# Minibinder mutations against an integrase DNA-binding domain

A tyrosine on a β-strand, with lysines and arginines nearby, marks this site on an integrase DNA-binding domain-containing protein from Pseudomonadota. All structures and binding effects here were inferred by computation, not observed.

Target sequence: MLTDTAVRNAKPKDKPYKIADSGGLYLLVKSAGKYWRMDYRYADKRKTLAIGVYPTVTLTAARKKRDEARELLTKEVDPALAKAVNKQVKKHANENTFQAIALE

Starting binder, 75 residues in three helices: SYAEKMRRMRAHARDVAEDMRELREKAGGGPPDPGEVLSLLDETDAFFPAIGADDAEAARRLREIKRSVRRFAAQ

This is the structural model for those sequences.
């Protein structure tokens, strides 16, 4: 399991590398930055959820987002699609998506 | 510094291009999984504020990265 110190002190290497926490959550350390990702299975496929970017997303916040995503998985909902739908609904509410549908 | 922010933005663009290539390989010649593509776009949106890059050049670079992701996903 990761600690805040390990996350803060993780440094880039010649190649990208992963530092695992638990529940499929890991820190991906690349030359550009440190990324929170979660590996999971859905509909017999291996998938990866991008959770956020360190330090804006802390270890505690990343774990909370992992737990939320795993809760969706217990309900057989793909967290990557649920996140995308919520974001798209917010953006398209500002872009008159409702008006386009209502005109039918 | 400005130069360091630009280097990190360029490195991020290369990382995203690699991630998109891997998603297409995983898709076996079909379109990549839309949820995974959107997750990468969201990650790019979060990256620039996280490195303190929030200026006109950063915004221009962000639009270029997003355009590349959309083009690659459409192949």
């Amino acid at each position: 399991m990761l600690t805040d110190t390990a996350v803060r002190n993780a440094k880039p290497k010649d190649k990208p590398y992963k530092i695992a926490d638990s529940g499929g959550l890991y820190l991906l350390v690349k030359s550009a930055g440190k990324y929170w990702r979660m590996d999971y299975r859905y509909a017999d496929k291996r998938k990866t959820l991008a959770i956020g970017v360190y330090p804006t997303v802390t270890l505690t916040a990343a774990r909370k987002k992992r737990d939320e995503a795993r809760e969706l998985l217990t309900k057989e909902v793909d967290p990557a699609l649920a996140k995308a739908v919520n974001k798209q609904v917010k953006k398209h509410a500002n872009e008159n998506t409702f008006q386009a549908i209502a005109l039918e | 510094s400005y130069a360091e922010k630009m280097r990190r933005m360029r490195a991020h663009a290369r990382d995203v291009a690699e991630d998109m290539r891997e998603l297409r390989e995983k898709a076996g010649g079909g379109p990549p999984d839309p949820g995974e593509v959107l997750s990468l776009l969201d990650e790019t949106d979060a990256f620039f504020p996280a490195i303190g890059a929030d200026d006109a050049e950063a915004a221009r670079r962000l639009r270029e990265i997003k355009r590349s992701v959309r083009r690659f996903a459409a192949q």

In the starting model, the binder's His12, Glu43 and Phe47 surrounded that tyrosine, Tyr35, while its acidic residues paired with the target's Lys30, Arg37, Lys47 and Lys87. Each mutant was made from, and compared with, the template: the best binder so far.

## 1. D33Q + A50I + I51V

This mutant was a poorer predicted binder. In the binder's loop, neutral Gln33 gave up the salt bridge to target Lys47. On helix 2, Ile50 touched target Pro55 instead of Val53, and Val51 lost a marginal contact with target Ala32. The binder's Lys26 and Glu36 also lost their backbone hydrogen bonds, so no single cause stood out.

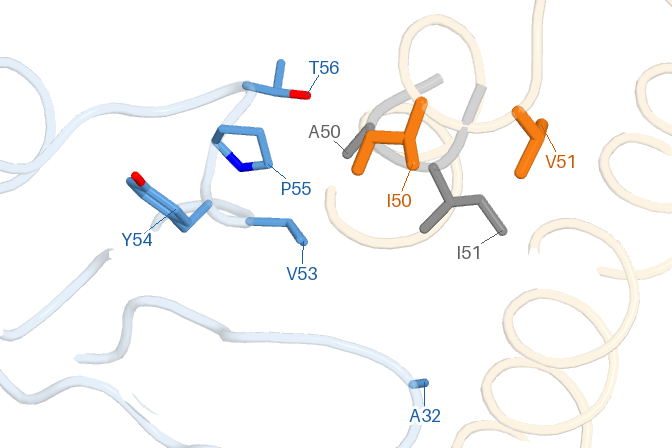
A50I and I51V near target Ala32, Val53 and Pro55, with old side chains gray, new ones orange and target residues blue. In every panel, a dashed line is a polar contact in that particular model; the text counts only contacts that most of the models share.

## 2. A58S

A58S was predicted to be highly advantageous and became part of the template. Neither alanine nor serine at this helix 3 position made steady contact with the target, leaving the gain without a direct explanation.

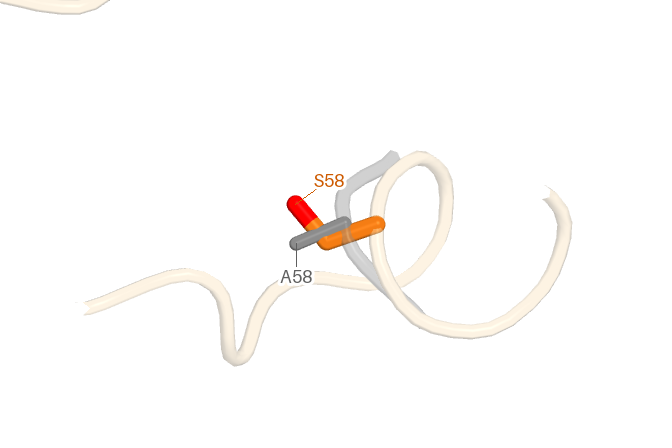
A58S, with no target residue close enough to draw.

## 3. A11V + D15S + E43Q

These mutations were predicted to be severely damaging. On helix 1, Val11 still touched target Ala32, and Ser15 formed hydrogen bonds to target Lys30. On helix 2, Gln43 reduced the salt bridge with target Arg37 to a hydrogen bond. The binder's Arg8 and Phe47 both lost contact with Ala32. Removing two negative charges opposite a basic surface may have contributed.

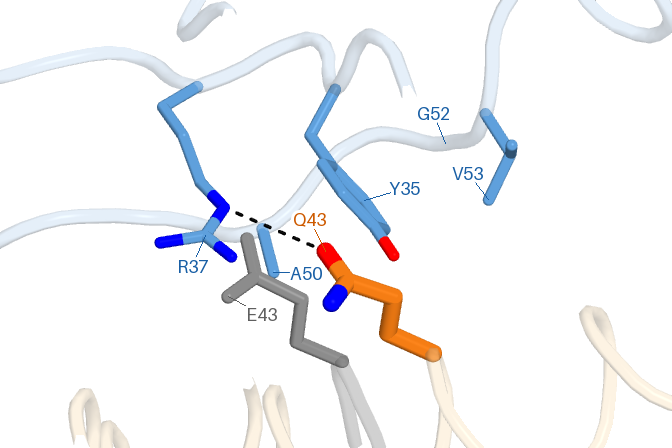
E43Q beside target Tyr35, Arg37 and Ala50.

## 4. D33W + E36Y + D42W

The result was a much poorer predicted binder, with no reliable placement on the target. The binder's Asp33 and Asp42 had formed salt bridges with target Lys47 and Lys83, while its Glu36 had hydrogen-bonded to the backbone of target Thr48. Bulky, uncharged aromatics probably suited this positive surface badly.

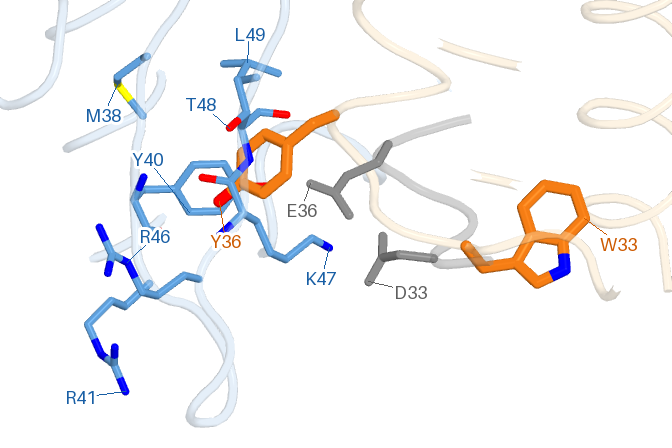
D33W and E36Y overlaid on the earlier pose, near target Arg46, Lys47 and Thr48.

## 5. T44V

T44V was predicted to be very damaging, and the binding position became uncertain. The binder's Thr44, on helix 2, had no steady target contact, so the interface did not explain why exchanging its hydroxyl for a methyl mattered.

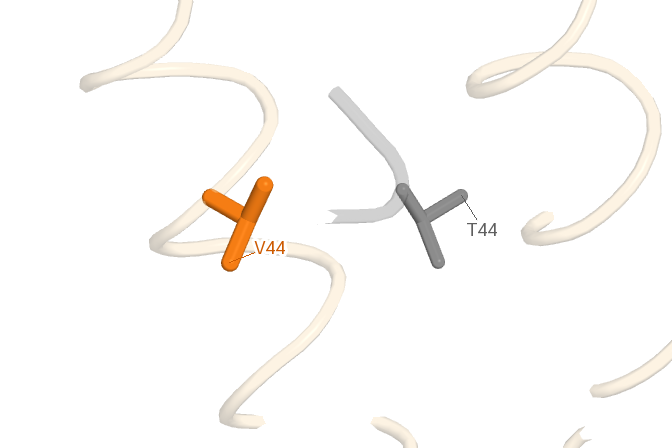
T44V overlaid on the earlier pose, with no target residue close enough to draw.

## 6. D19L

Leucine here gave a far poorer predicted binder, without a dependable pose. From helix 1, the binder's Asp19 had bridged target Lys30 and Arg37. A hydrocarbon side chain can pair with neither charge, which likely accounted for the loss.

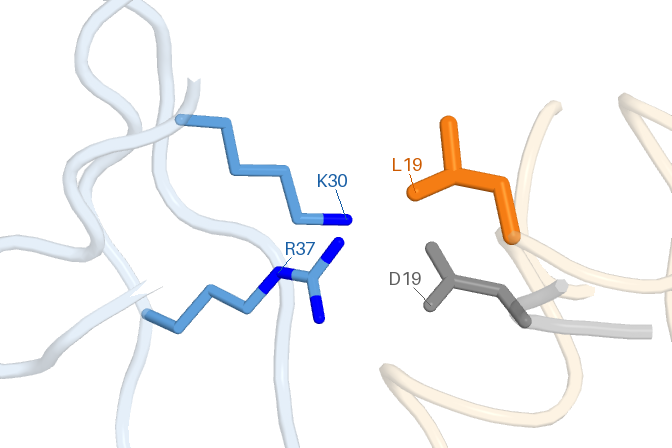
D19L overlaid on the earlier pose, facing target Lys30 and Arg37.

## 7. A11W + H12Q + E36L

This combination was predicted to be highly damaging and could not be placed with confidence. It added bulk opposite target Ala32, removed the histidine that had packed against and hydrogen-bonded to target Tyr35, and took away the carboxylate beside target Thr48. Any of these could have been responsible.

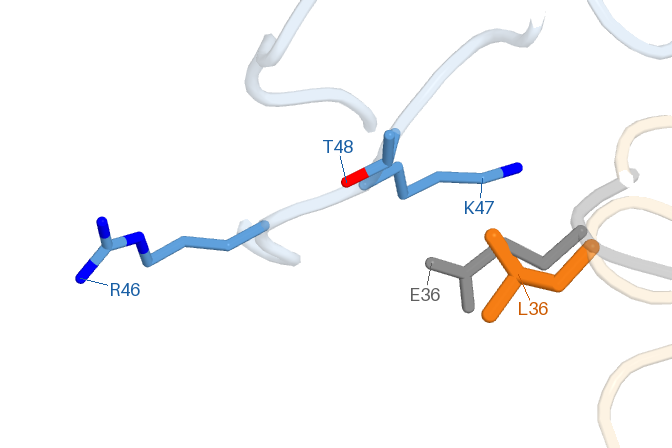
E36L overlaid on the earlier pose, near target Arg46, Lys47 and Thr48.

## 8. A11Y + D42Q + E43G

The mutant was a much poorer predicted binder, with an uncertain pose. Tyrosine may have crowded target Ala32, and the acids that had paired with target Lys83 and Arg37 were gone. Glycine also tends to destabilize helices.

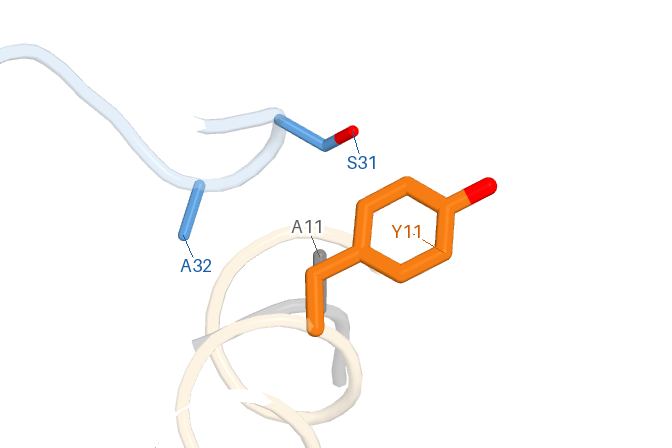
A11Y near target Ser31 and Ala32.

## 9. A11L + E36P + S39A

Together these were predicted to be severely damaging. The binder adopted a different pose, with Pro36 against target Val85 and no steady contact from Leu11 or Ala39. Its Glu36 and Ser39 had hydrogen-bonded to the backbone of target Thr48 and Ala50, which neither replacement side chain could do.

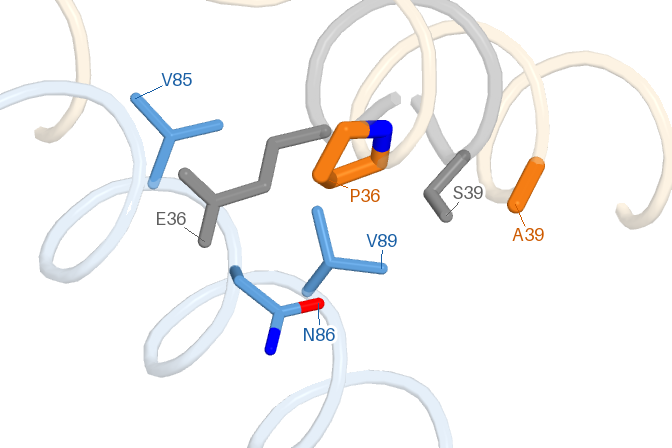
E36P and S39A near target Val85, Asn86 and Val89, with the old binder overlaid on the new pose.

## 10. S39K + E43Y + F47W

This helix 2 mutant was a far poorer predicted binder and had no trustworthy pose. All three side chains grew where the originals had already touched the target, at Ala50, Tyr35 and Ala32 among others. Crowding was plausible, as was the loss of the salt bridge to target Arg37.

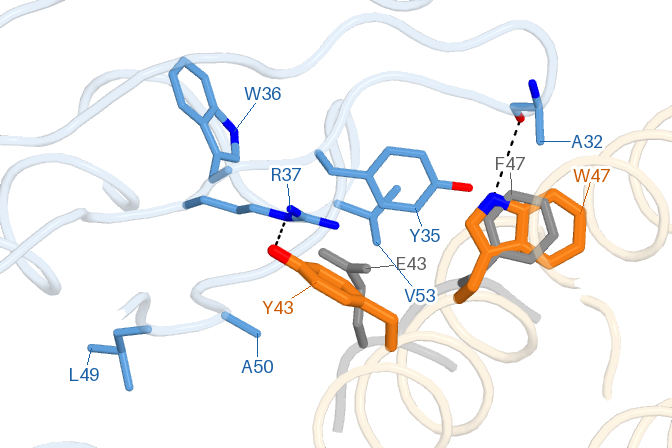
E43Y and F47W near target Ala32, Tyr35, Arg37 and Val53.

## 11. F47L

F47L was predicted to be damaging. Leucine reached the same target residues as phenylalanine: Ala32, Tyr35 and Val53. However, the binder's His12 stopped packing against Tyr35, and its Ser39 lost contact with target Ala50. The phenyl ring may have filled this patch better and so supported nearby contacts.

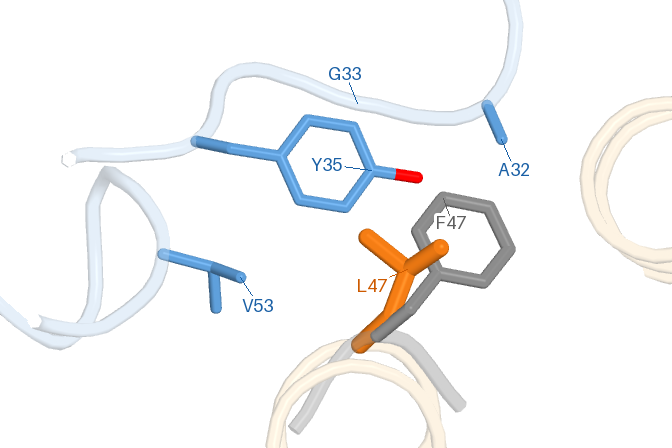
F47L among target Ala32, Tyr35 and Val53.

## 12. E43M

Methionine made a much poorer predicted binder. It packed against target Tyr35, Ala50 and Gly52 but could not keep the salt bridge to target Arg37. This single mutation suggested that charge mattered more than extra packing here, consistent with the glutamine, glycine and tyrosine mutants.

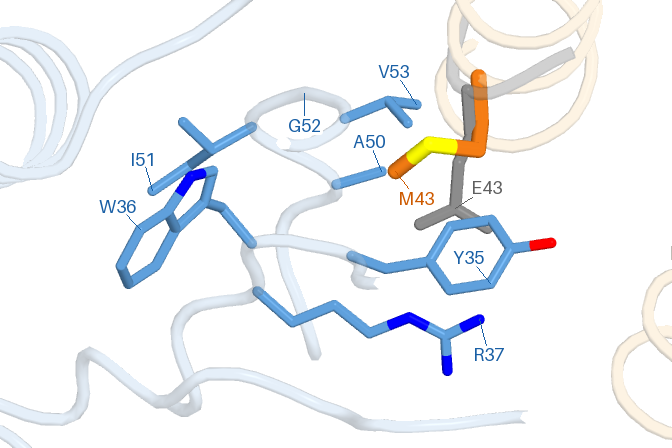
E43M beside target Tyr35, Arg37, Ala50 and Gly52.

## 13. K26L

This mutation was predicted to be very damaging, leaving no well-defined pose. The binder's Lys26, on helix 1, had hydrogen-bonded to the backbone of target Arg46. Leucine has no side-chain donor and probably released that anchor.

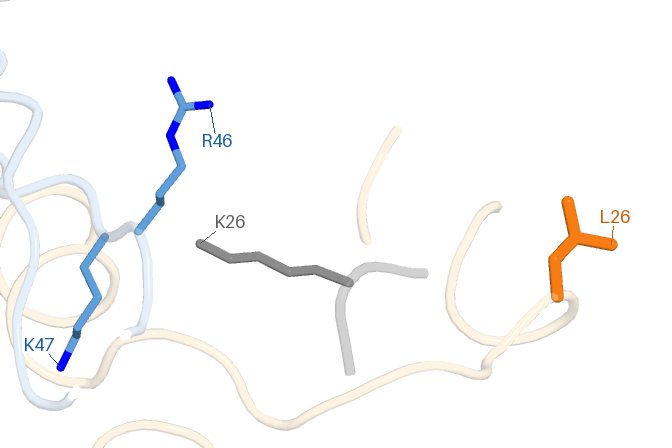
K26L overlaid on the earlier pose, near target Arg46 and Lys47.

## 14. T44V + G52R + A59R

This mutant was a better predicted binder and became the template. None of the three positions, in helix 2, the following loop and helix 3, made steady target contact before or after. The binder's His12 even lost its hydrogen bond to target Tyr35, so contacts did not account for the gain. Since T44V alone had fared badly, its effect apparently depended on one or both arginines.

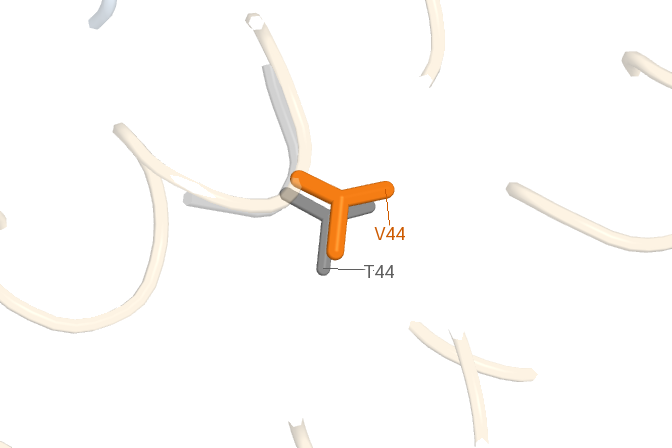
T44V, with no target residue near enough to show.

## 15. A46L

A46L was predicted to be highly damaging. On helix 2, alanine had rested against target Val53, whereas leucine packed on target Thr56, with a backbone hydrogen bond, and the pose shifted. The binder's His12 and Asp15 gained contacts, but its Arg8 and Phe47 left target Ala32 and its Glu43 left target Tyr35. The larger side chain probably did not fit the original arrangement.

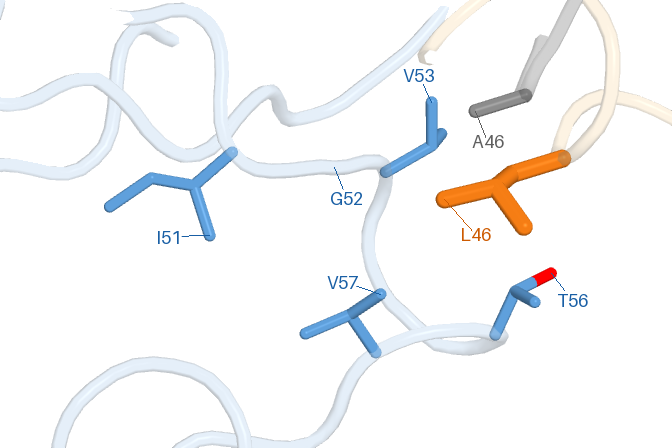
A46L near target Val53 and Thr56.

## 16. I51L

Despite the similar chemistry, this was a far poorer predicted binder. Neither residue at this helix 2 position touched the target steadily. Altered packing within the binder was possible, but the contacts gave no answer.

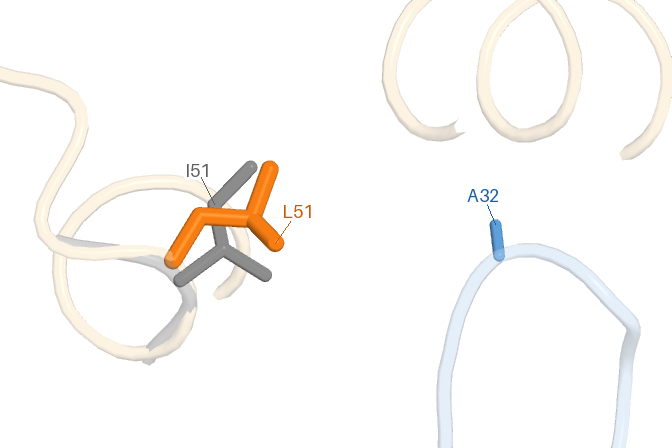
I51L near target Ala32.

## 17. R8P + L41R + D42S

The set was predicted to be severely damaging, with no reliable pose. It removed Arg8's hydrogen bond to the backbone of target Ala32 and Asp42's salt bridges to target Lys83 and Lys87. Proline may also have disrupted helix 1, and the binder's Leu41, which had no steady target contact, may have supported the fold.

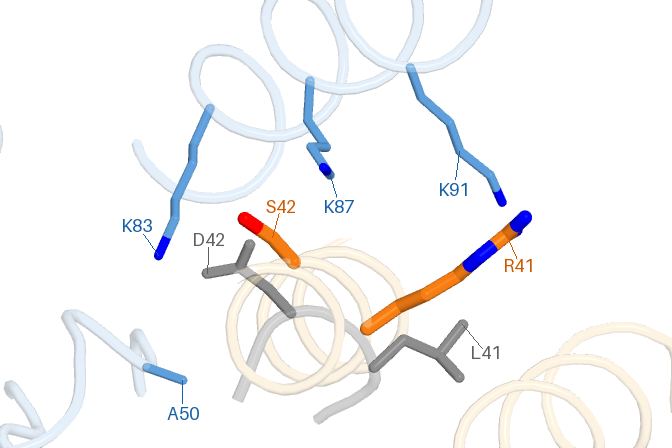
D42S and L41R near target Lys83, Lys87 and Lys91.

## 18. R8F

R8F gave a much poorer predicted binder. Phenylalanine only grazed target Ala32, whose backbone had accepted a hydrogen bond from arginine. Position 8 seemed to need a donor, which proline had also lacked.

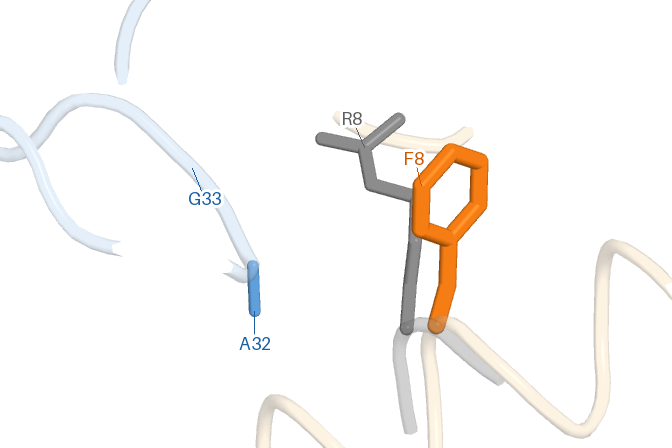
R8F near target Ala32 and Gly33.

## The resulting binder

The best design was mutant 14, carrying T44V + G52R + A58S + A59R. It was a far better predicted binder than the start, with a confidently modelled interface, although none of its mutated residues steadily touched the target.

Final sequence: SYAEKMRRMRAHARDVAEDMRELREKAGGGPPDPGEVLSLLDEVDAFFPAIRADDAESRRRLREIKRSVRRFAAQ

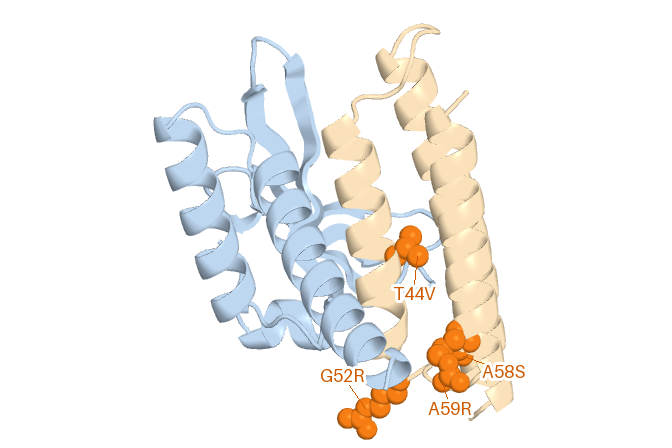
The final complex, with the target pale blue, the binder pale orange and side chains that differ from the start as orange spheres.

## What the predictions favored

The predictions favored acids facing the target's positive charges, most clearly binder Asp19 against Lys30 and Arg37, and binder Glu43 against Arg37. The binder's Asp33, Asp42 and Asp45 also formed salt bridges, but were never tested individually.

They also favored hydrogen-bond donors at binder positions 8 and 26, where arginine and lysine reached the backbone of target Ala32 and Arg46. Over the target's Ala32, Tyr35 and Val53, they preferred the binder's aromatic Phe47 and small Ala46. Its Ala11, His12, Glu36 and Ser39 added contacts, though these were changed only in combinations.

The changes to avoid were hydrophobic replacements for the charged anchors and extra bulk at position 46, and possibly 11. Positions without target contacts also needed care: the predictions favored Ile51 and Ser58, and accepted Val44 only alongside the two added arginines.